Side-chain recognition between a nanobody and a CopG family regulator

The target is a CopG family transcriptional regulator from Actinomycetes, or possibly one domain of it: MAIELSDELIRLEEAAWAEQQENRLTVETAQAVQTAITAHAEATGQSRDEVEAALKKHVRHPAEGDG

The starting binder is a nanobody, numbered sequentially along its chain: QVQLQESGGGLVQPGGSLRLSCAASGSLYDVIIMGWYRQTPGNQRELVATITSAGITVYADSLKGRFTISRENAENTVYLQMNSLKPEDTAIYYCKYKDLDSYRRVRSYWGQGTQVTVSS

The predicted pose of the binder on its target:
């Protein structure tokens, strides 16, 4: 089964990744992402670790699947 | 172009309550986080609470459940309900919004601040 991700979760990780690439990751963005990952995993019955890994792959490494 | 306007600050006795509001005008992209910060003289701005577009909230540990952040369904309005106010809550309170633009860049916007004073 593919890991289920929501648009809101993806947008939060996109914001965190953008801040991180500019060396300015903020506490509020980092905390929001971590809290949202936990909430999403609980709501969907998915493993938190698998959700986090899939989310980061989707946002940070979108070209890996293209070869 | 984007302007944030706080309201609801003022003078209140210990144990009292205030509700802060922040409304945005201008062209925001996809607002991902809205929040409140506070600052006393000689100190850095302190995070109070944040809320995401999906309603995920985070609070500073020091608040001990006395403050509640909420948002209106019409995007761009955020509230802070402050209950059981103490003299140490005296500060300038700032709202802060973050949006994510079409180039996937994060922008931050700050309000001008509203004074909250808790004194007998």
């Amino acid at each position: 089964m593919a890991i289920e991700l929501s648009d809101e979760l993806i947008r939060l990780e996109e914001a965190a990744w953008a801040e991180q690439q500019e060396n300015r990751l903020t506490v509020e963005t980092a905390q929001a992402v971590q809290t949202a990952i936990t909430a999403h995993a609980e709501a969907t019955g998915q493993s938190r670790d698998e959700v986090e890994a899939a989310l980061k792959k989707h946002v940070r490494h979108p070209a890996e699947g293209d070869g | 172009q984007v302007q944030l306007q706080e309201s609801g600050g003022g003078l209140v006795q210990p144990g009292g309550s205030l509700r802060l509001s922040c409304a945005a005008s201008g062209s925001l992209y996809d607002v991902i986080i809205m929040g409140w910060y506070r600052q006393t003289p000689g100190n850095q701005r302190e995070l109070v609470a944040t809320i995401t577009s999906a309603g995920i909230t985070v609070y500073a540990d020091s608040l001990k459940g006395r403050f509640t952040i909420s948002r209106e369904n019409a995007e761009n309005t955020v509230y802070l309900q402050m209950n059981s106010l103490k003299p140490e809550d005296t500060a300038i309170y700032y709202c802060k919004y973050k949006d994510l633009d079409s180039y996937r860049r994060v922008r931050s916007y700050w309000g001008q601040g509203t004074q909250v004073t808790v004194s007998s």

All structures and outcomes here are computed predictions, and none rests on a binding measurement.

The first trial makes V58Q in the binder's CDR2 and K96R in CDR3, and predicted binding is reduced. V58 rests against target Q31; glutamine keeps that contact and adds hydrogen bonds to the Q31 backbone and to T35. Arginine preserves the salt bridge from K96 to target E28. These contacts do not explain the decline, and the starting design remains the incumbent.

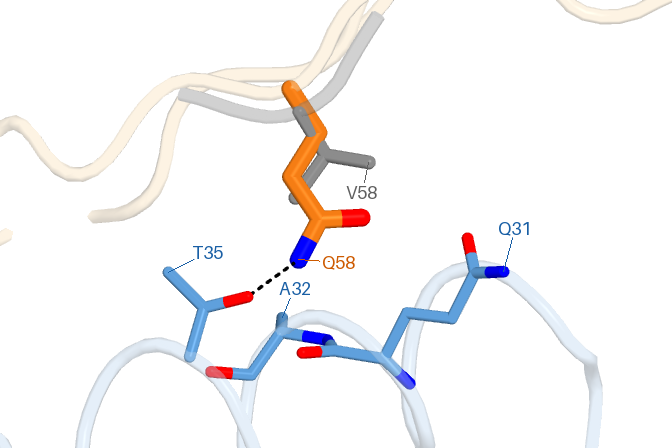
V58Q beside target Q31, A32 and T35, with the old side chain gray, the new one orange and target residues blue. These views use one predicted model apiece and draw its polar contacts as dashes; the text follows the consensus of the predictions, so the two can differ.

The second trial combines D30N and I32V in CDR1 with A54G in CDR2. Predicted binding is improved. Asparagine gives up the salt bridge to target R11, residue 32 moves its packing from target A15 to R11, and glycine only grazes target E8, which alanine lay against. The salt bridge is evidently dispensable here, although the source of the gain is unclear. All three mutations are carried forward.

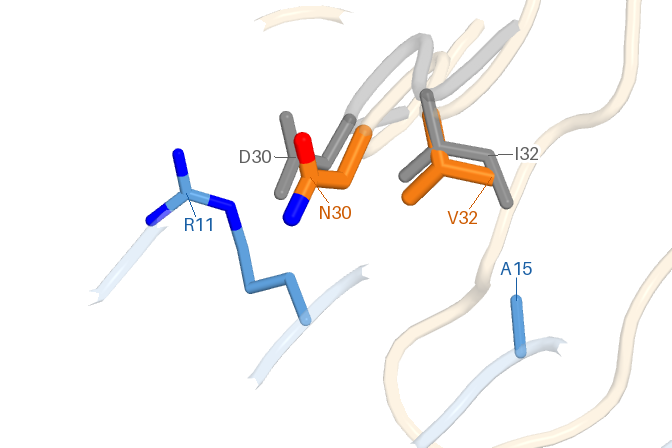
I32V and D30N with target R11 and A15.

With I56Y in CDR2 and K98R in CDR3, predicted binding is greatly reduced. The ring at 56 shifts contact from target T35 and A36 to A36 and A39. Arginine retains the salt bridges to target E19 and E28 and the hydrogen bond to T29, but loses the bond to T26 and the packing against E28. Its broad, flat tip may fit this polar cluster less well than lysine's compact one, though the tyrosine could also be responsible.

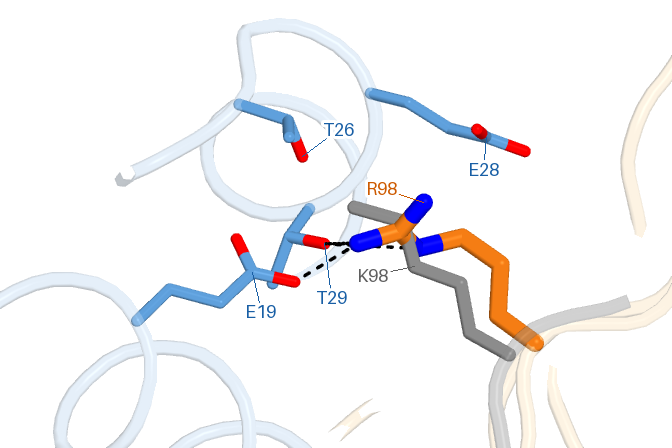
K98R among target E19, T26, E28 and T29.

The fourth trial introduces N30G, G54S and K96R, leaving predicted binding essentially unchanged. Glycine makes a backbone hydrogen bond to target R11, serine meets target E8, and arginine again pairs with target E28. Framework residues Y37 and L47 now pack against E28, while binder K98 loses its salt bridge there. Gains and losses may cancel, and the incumbent stands.

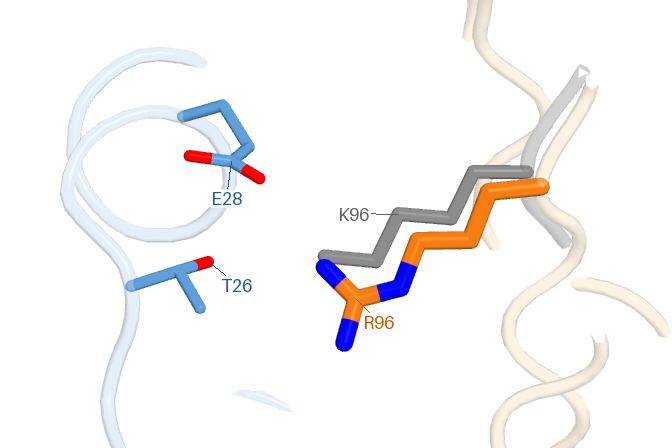
K96R near target T26 and E28.

N30D, V32L and K98R together leave predicted binding sharply reduced. The variant cannot be placed reliably on the target, so its contacts are unknown. Aspartate at 30 was tolerated in the starting design, which points toward the larger leucine near target R11 or the arginine at 98, now part of a second large loss.

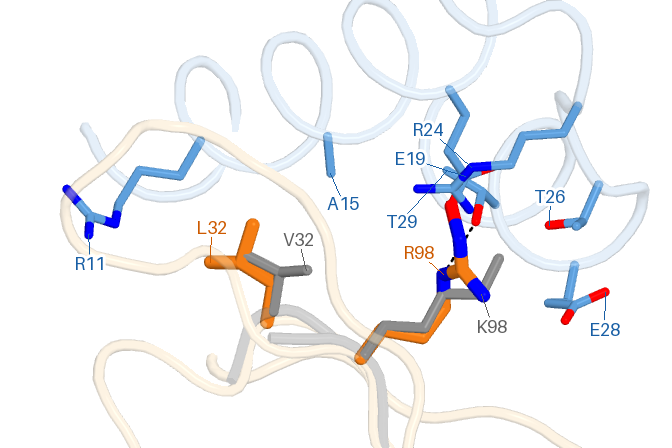
K98R and V32L with target R11, A15, E19, T26, E28 and T29.

The sixth trial makes I33V, G54Q and K98T, and predicted binding is much reduced, with no dependable pose. Valine shortens a CDR1 side chain that lies against target L12 and T29, and glutamine adds bulk near target E8. Threonine is short and neutral, so it cannot reproduce lysine's salt bridges to target E19 and E28. Any of these could contribute.

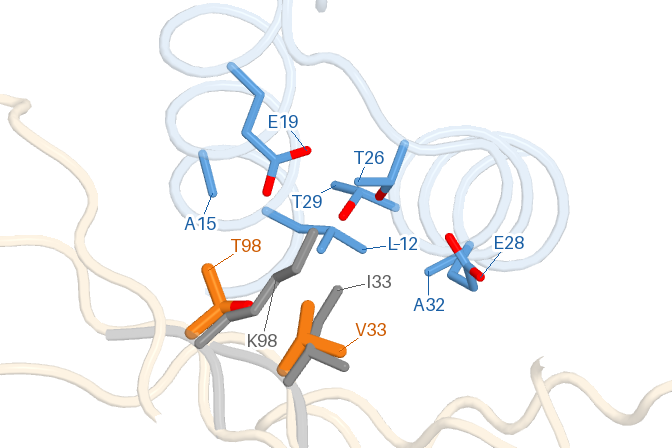
K98T and I33V with target L12, E19, T26, E28 and T29.

For I56V in CDR2 and V106T in CDR3, predicted binding is improved. Valine still covers target T35 and A36. Threonine, similar in shape to the valine it replaces, keeps the packing on target A15 and E19 and the backbone hydrogen bond to R24, while its hydroxyl permits new bonds to E19 and R24. These may outweigh binder K98's loss of contact with target T26 and E28, but the two mutations are not tested separately. Both enter the incumbent.

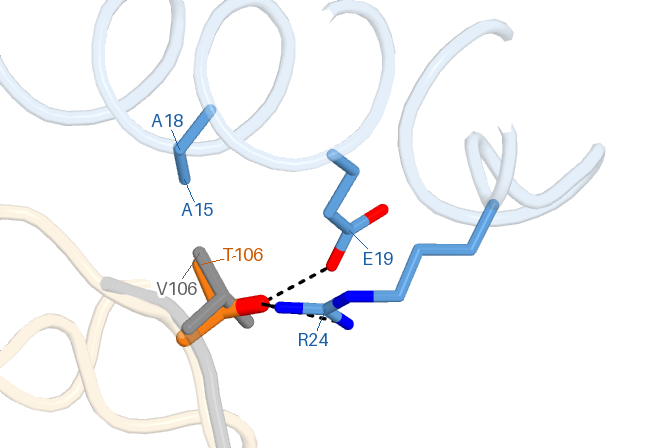
V106T with target A15, A18, E19 and R24.

The eighth trial makes N30F, S53N and T106V. Predicted binding is greatly reduced, and no convincing complex emerges. Binder positions 30 and 53 previously only brushed target R11 and E8, and both now carry larger groups. The return to valine removes the hydroxyl at 106, although earlier designs held their pose without it.

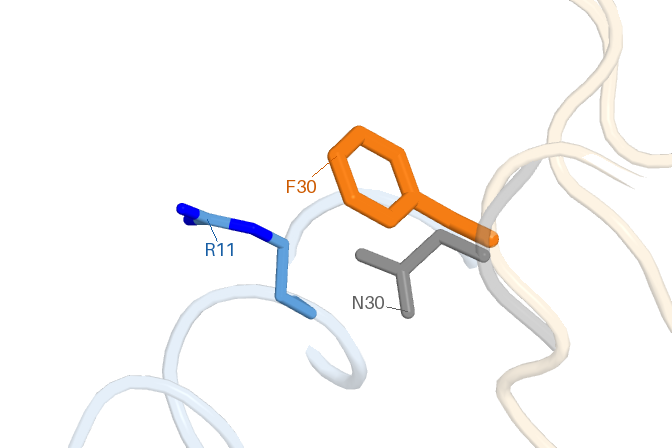
N30F near target R11, with the variant laid onto the earlier design's pose.

K98L, R105G and T106I all fall in CDR3, and with them predicted binding is strongly reduced. The binding geometry becomes uncertain. Leucine and isoleucine cannot supply the salt bridge and side-chain hydrogen bond that target E19 received, so its carboxylate may lack partners. Glycine replaces an arginine that scarcely reached target E22 and may also loosen the loop.

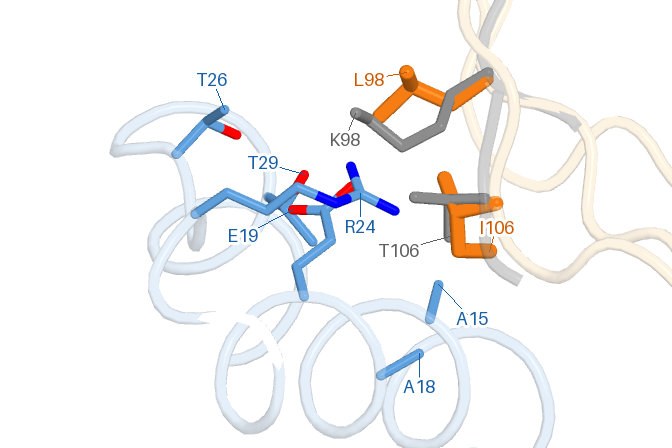
T106I and K98L near target A15, E19, R24, T26 and T29, with the variant laid onto the earlier design's pose.

The tenth trial pairs N30Y with T106V, and predicted binding is again much reduced. The nanobody shifts position. Its tyrosine sits away from target R11, hydrogen bonding to target E13 and lying against target A30, V33 and Q34, while binder V106 has no persistent contact. The tyrosine's new interactions apparently do not compensate for disturbing the original interface.

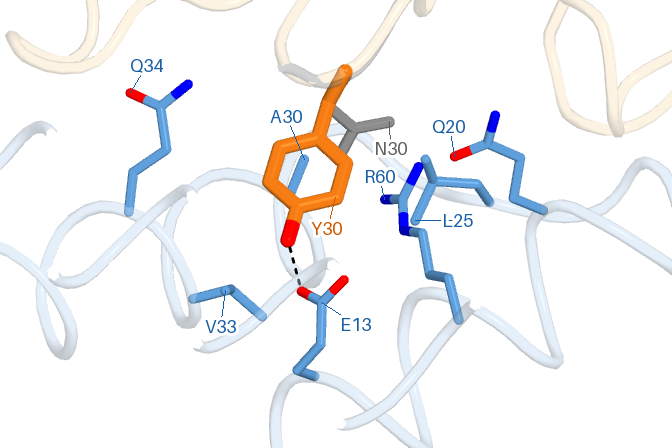
N30Y with target E13, A30, V33 and Q34, the old binder laid onto the new pose.

After V58I and R105Y, predicted binding is about unchanged. Isoleucine covers target Q31 and T35 as valine does, and tyrosine, like the arginine before it, stays at the fringe near target E22. Binder K98 regains its salt bridge to target E28 without evident benefit. Both positions seem to have some latitude, and the incumbent is retained.

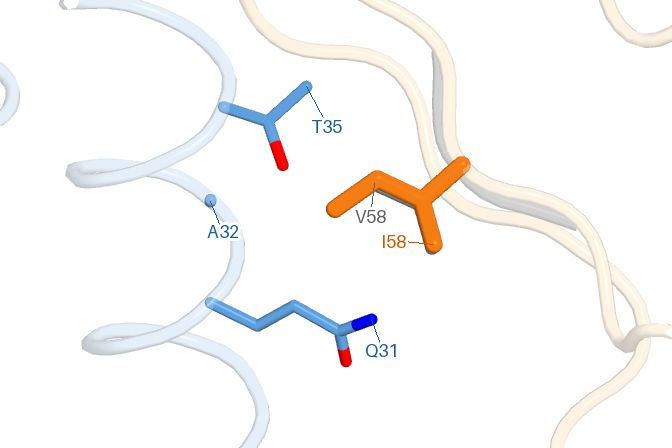
V58I beside target Q31, A32 and T35.

The twelfth trial makes I33N, V58Q and R104Y. Predicted binding is heavily reduced, and the model finds no reliable placement. Asparagine puts a polar amide where isoleucine met target L12, T29 and A32, a likely poor match for a largely nonpolar patch. Tyrosine removes the CDR3 salt bridge to target E14, and V58Q has already accompanied a decline.

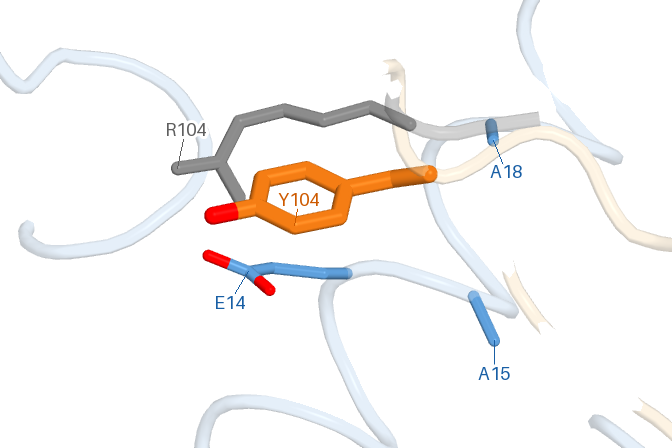
R104Y near target E14, A15 and A18, with the variant laid onto the earlier design's pose.

L100F and T106Y place two aromatic rings in CDR3; predicted binding is greatly reduced. Phenylalanine exchanges target R11 for A18 while keeping E14 and A15. Tyrosine also reaches A18 and still hydrogen bonds to target E19, but the bonds to R24 disappear, including the backbone one. The rings may be too bulky to let the loop settle against this alanine-rich stretch of helix.

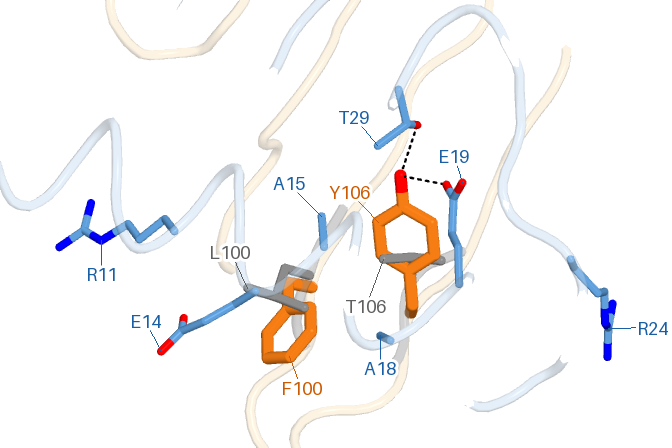
T106Y and L100F with target R11, E14, A15, A18, E19 and R24.

The fourteenth trial alters CDR2 with T52P, G54L and V58R, and predicted binding is reduced by a wide margin. Leucine gains contact with target E8, L9 and A36, but proline touches target A32 instead of L12, and arginine gives up the packing on target Q31 and T35. Binder I33 also leaves L12. Uncovering this hydrophobic target residue is a plausible cost.

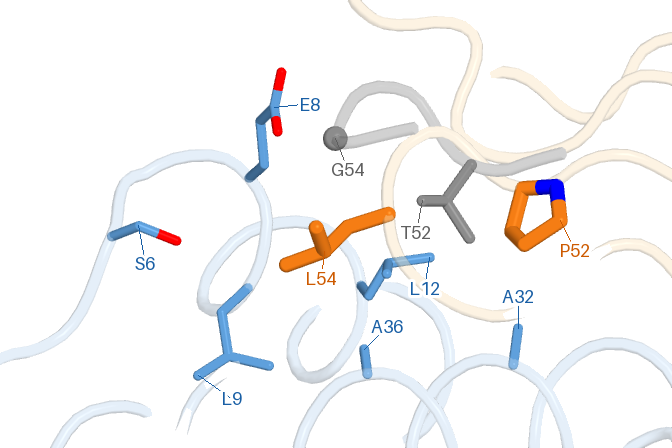
G54L and T52P with target E8, L9, L12, A32 and A36.

With N30Y, T52Y and T106V, predicted binding is improved. Threonine at 52 packed only against target L12, whereas tyrosine spans E8, L12 and A36. Binder Y30 lies against target R11, and V106 keeps the packing on target A15 and E19 and the backbone bond to R24. This variant differs from the tenth trial's only by T52Y, so that mutation turns a large loss into a gain, probably by bridging two target helices and steadying the pose. All three mutations are carried forward.

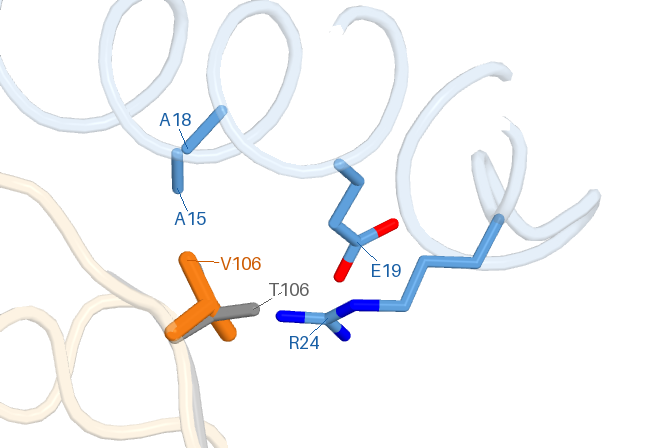
T106V with target A15, A18, E19 and R24.

The sixteenth trial makes I33V, Y52R and R104K. Predicted binding is sharply reduced, with no trustworthy pose. Both binder residues covering target L12 change, one shrinking and the other trading a ring for a charged group, which probably weakens the nonpolar contact. Lysine at 104 keeps the charge needed for target E14 but has less reach.

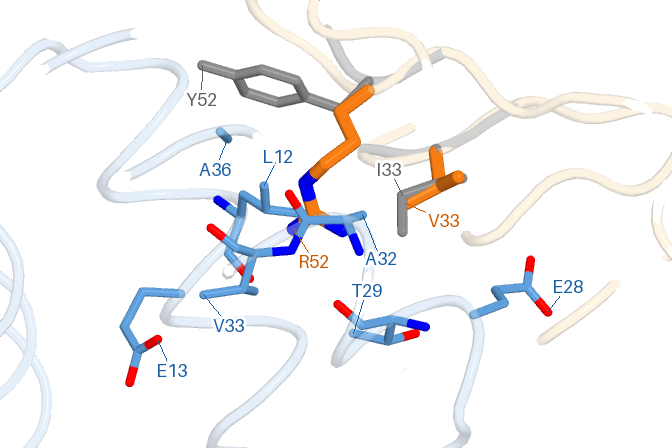
Y52R and I33V near target L12, T29, A32 and A36, with the variant laid onto the earlier design's pose.

For S53N, G54V and V56T, predicted binding is also greatly reduced, and the complex is poorly defined. The first two enlarge CDR2 residues close to target E8, and valine restricts a backbone that glycine left flexible. Threonine introduces a hydroxyl against target T35, A36 and A39, where a hydrocarbon may suit better. The individual effects remain unresolved.

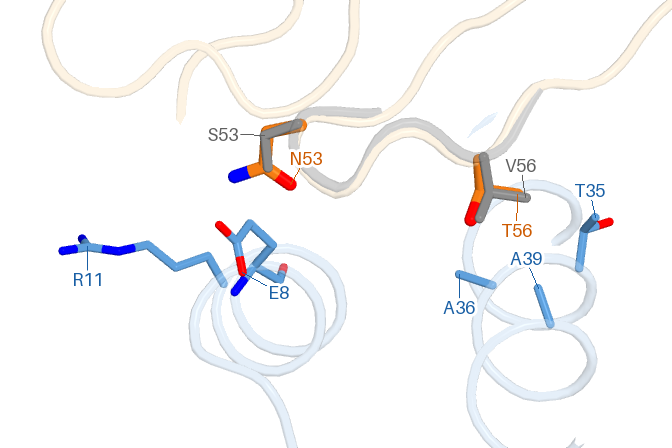
S53N and V56T near target E8, T35, A36 and A39, with the variant laid onto the earlier design's pose.

The eighteenth trial combines Y52I, G54T and V58P, and predicted binding is much reduced. Isoleucine keeps only target L12 of the tyrosine's partners, threonine meets target E8, and proline trades target Q31 for A32. The pose moves, and binder V56 loses target T35, A36 and A39. CDR2 appears to lose its seat on that helix.

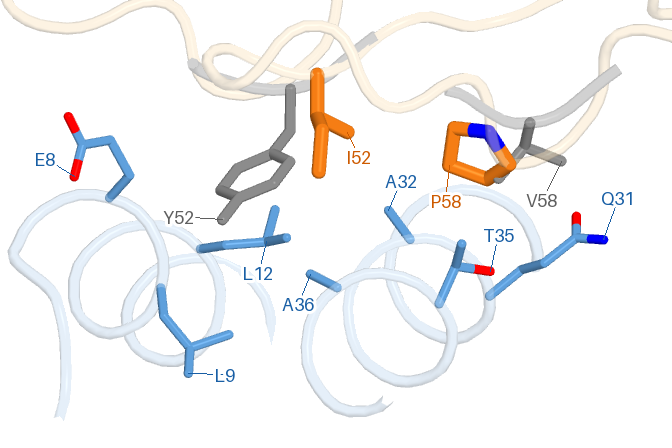
Y52I and V58P with target E8, L12, Q31, A32, T35 and A36.

The best design overall comes from the fifteenth trial. It differs from the start by D30Y, I32V, T52Y, A54G and I56V, its modelled interface is confident, and its predicted binding is greatly improved.

Its sequence is: QVQLQESGGGLVQPGGSLRLSCAASGSLYYVVIMGWYRQTPGNQRELVATIYSGGVTVYADSLKGRFTISRENAENTVYLQMNSLKPEDTAIYYCKYKDLDSYRRVRSYWGQGTQVTVSS

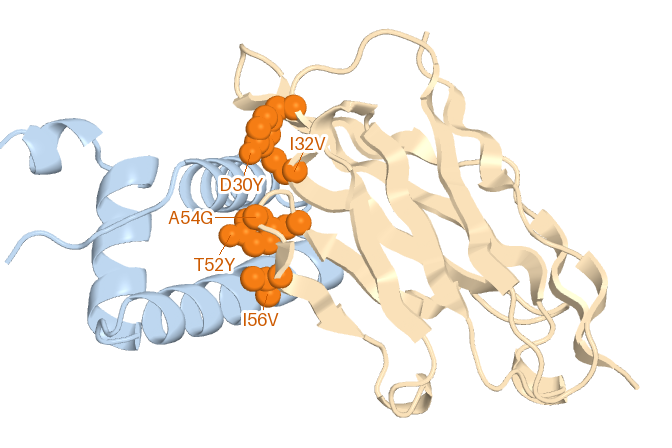
The final complex, with the target pale blue, the binder pale orange and side chains that differ from the start as orange spheres.

The predictions favor a binder that covers the nonpolar surface around target L12 and A36, using isoleucine at 33 and tyrosine at 52, the one substitution whose benefit is isolated. Compact aliphatic residues at binder 56 and 58 suit the helix from target Q31 to A39. Binder Y30, V32 and L100 gather around target R11, where no salt bridge is needed, although the tyrosine at 30 is favored only alongside Y52.

The acidic part of the target is matched by positive charges: binder K96 at E28, assisted by a hydrogen bond from Y37; K98 at E19, T26 and T29; and R104 at E14. Every variant replacing K98 fares far worse, though always with other mutations present. Binder 106 suits valine or threonine, small enough to sit against target A15 and E19 while its backbone bonds to R24.

The predictions argue against bulky residues at binder 54, paired rings at 100 and 106, smaller or polar residues at 33, and changes that uncover target L12 or displace the pose. Extra hydrogen bonds alone do not ensure better predicted binding.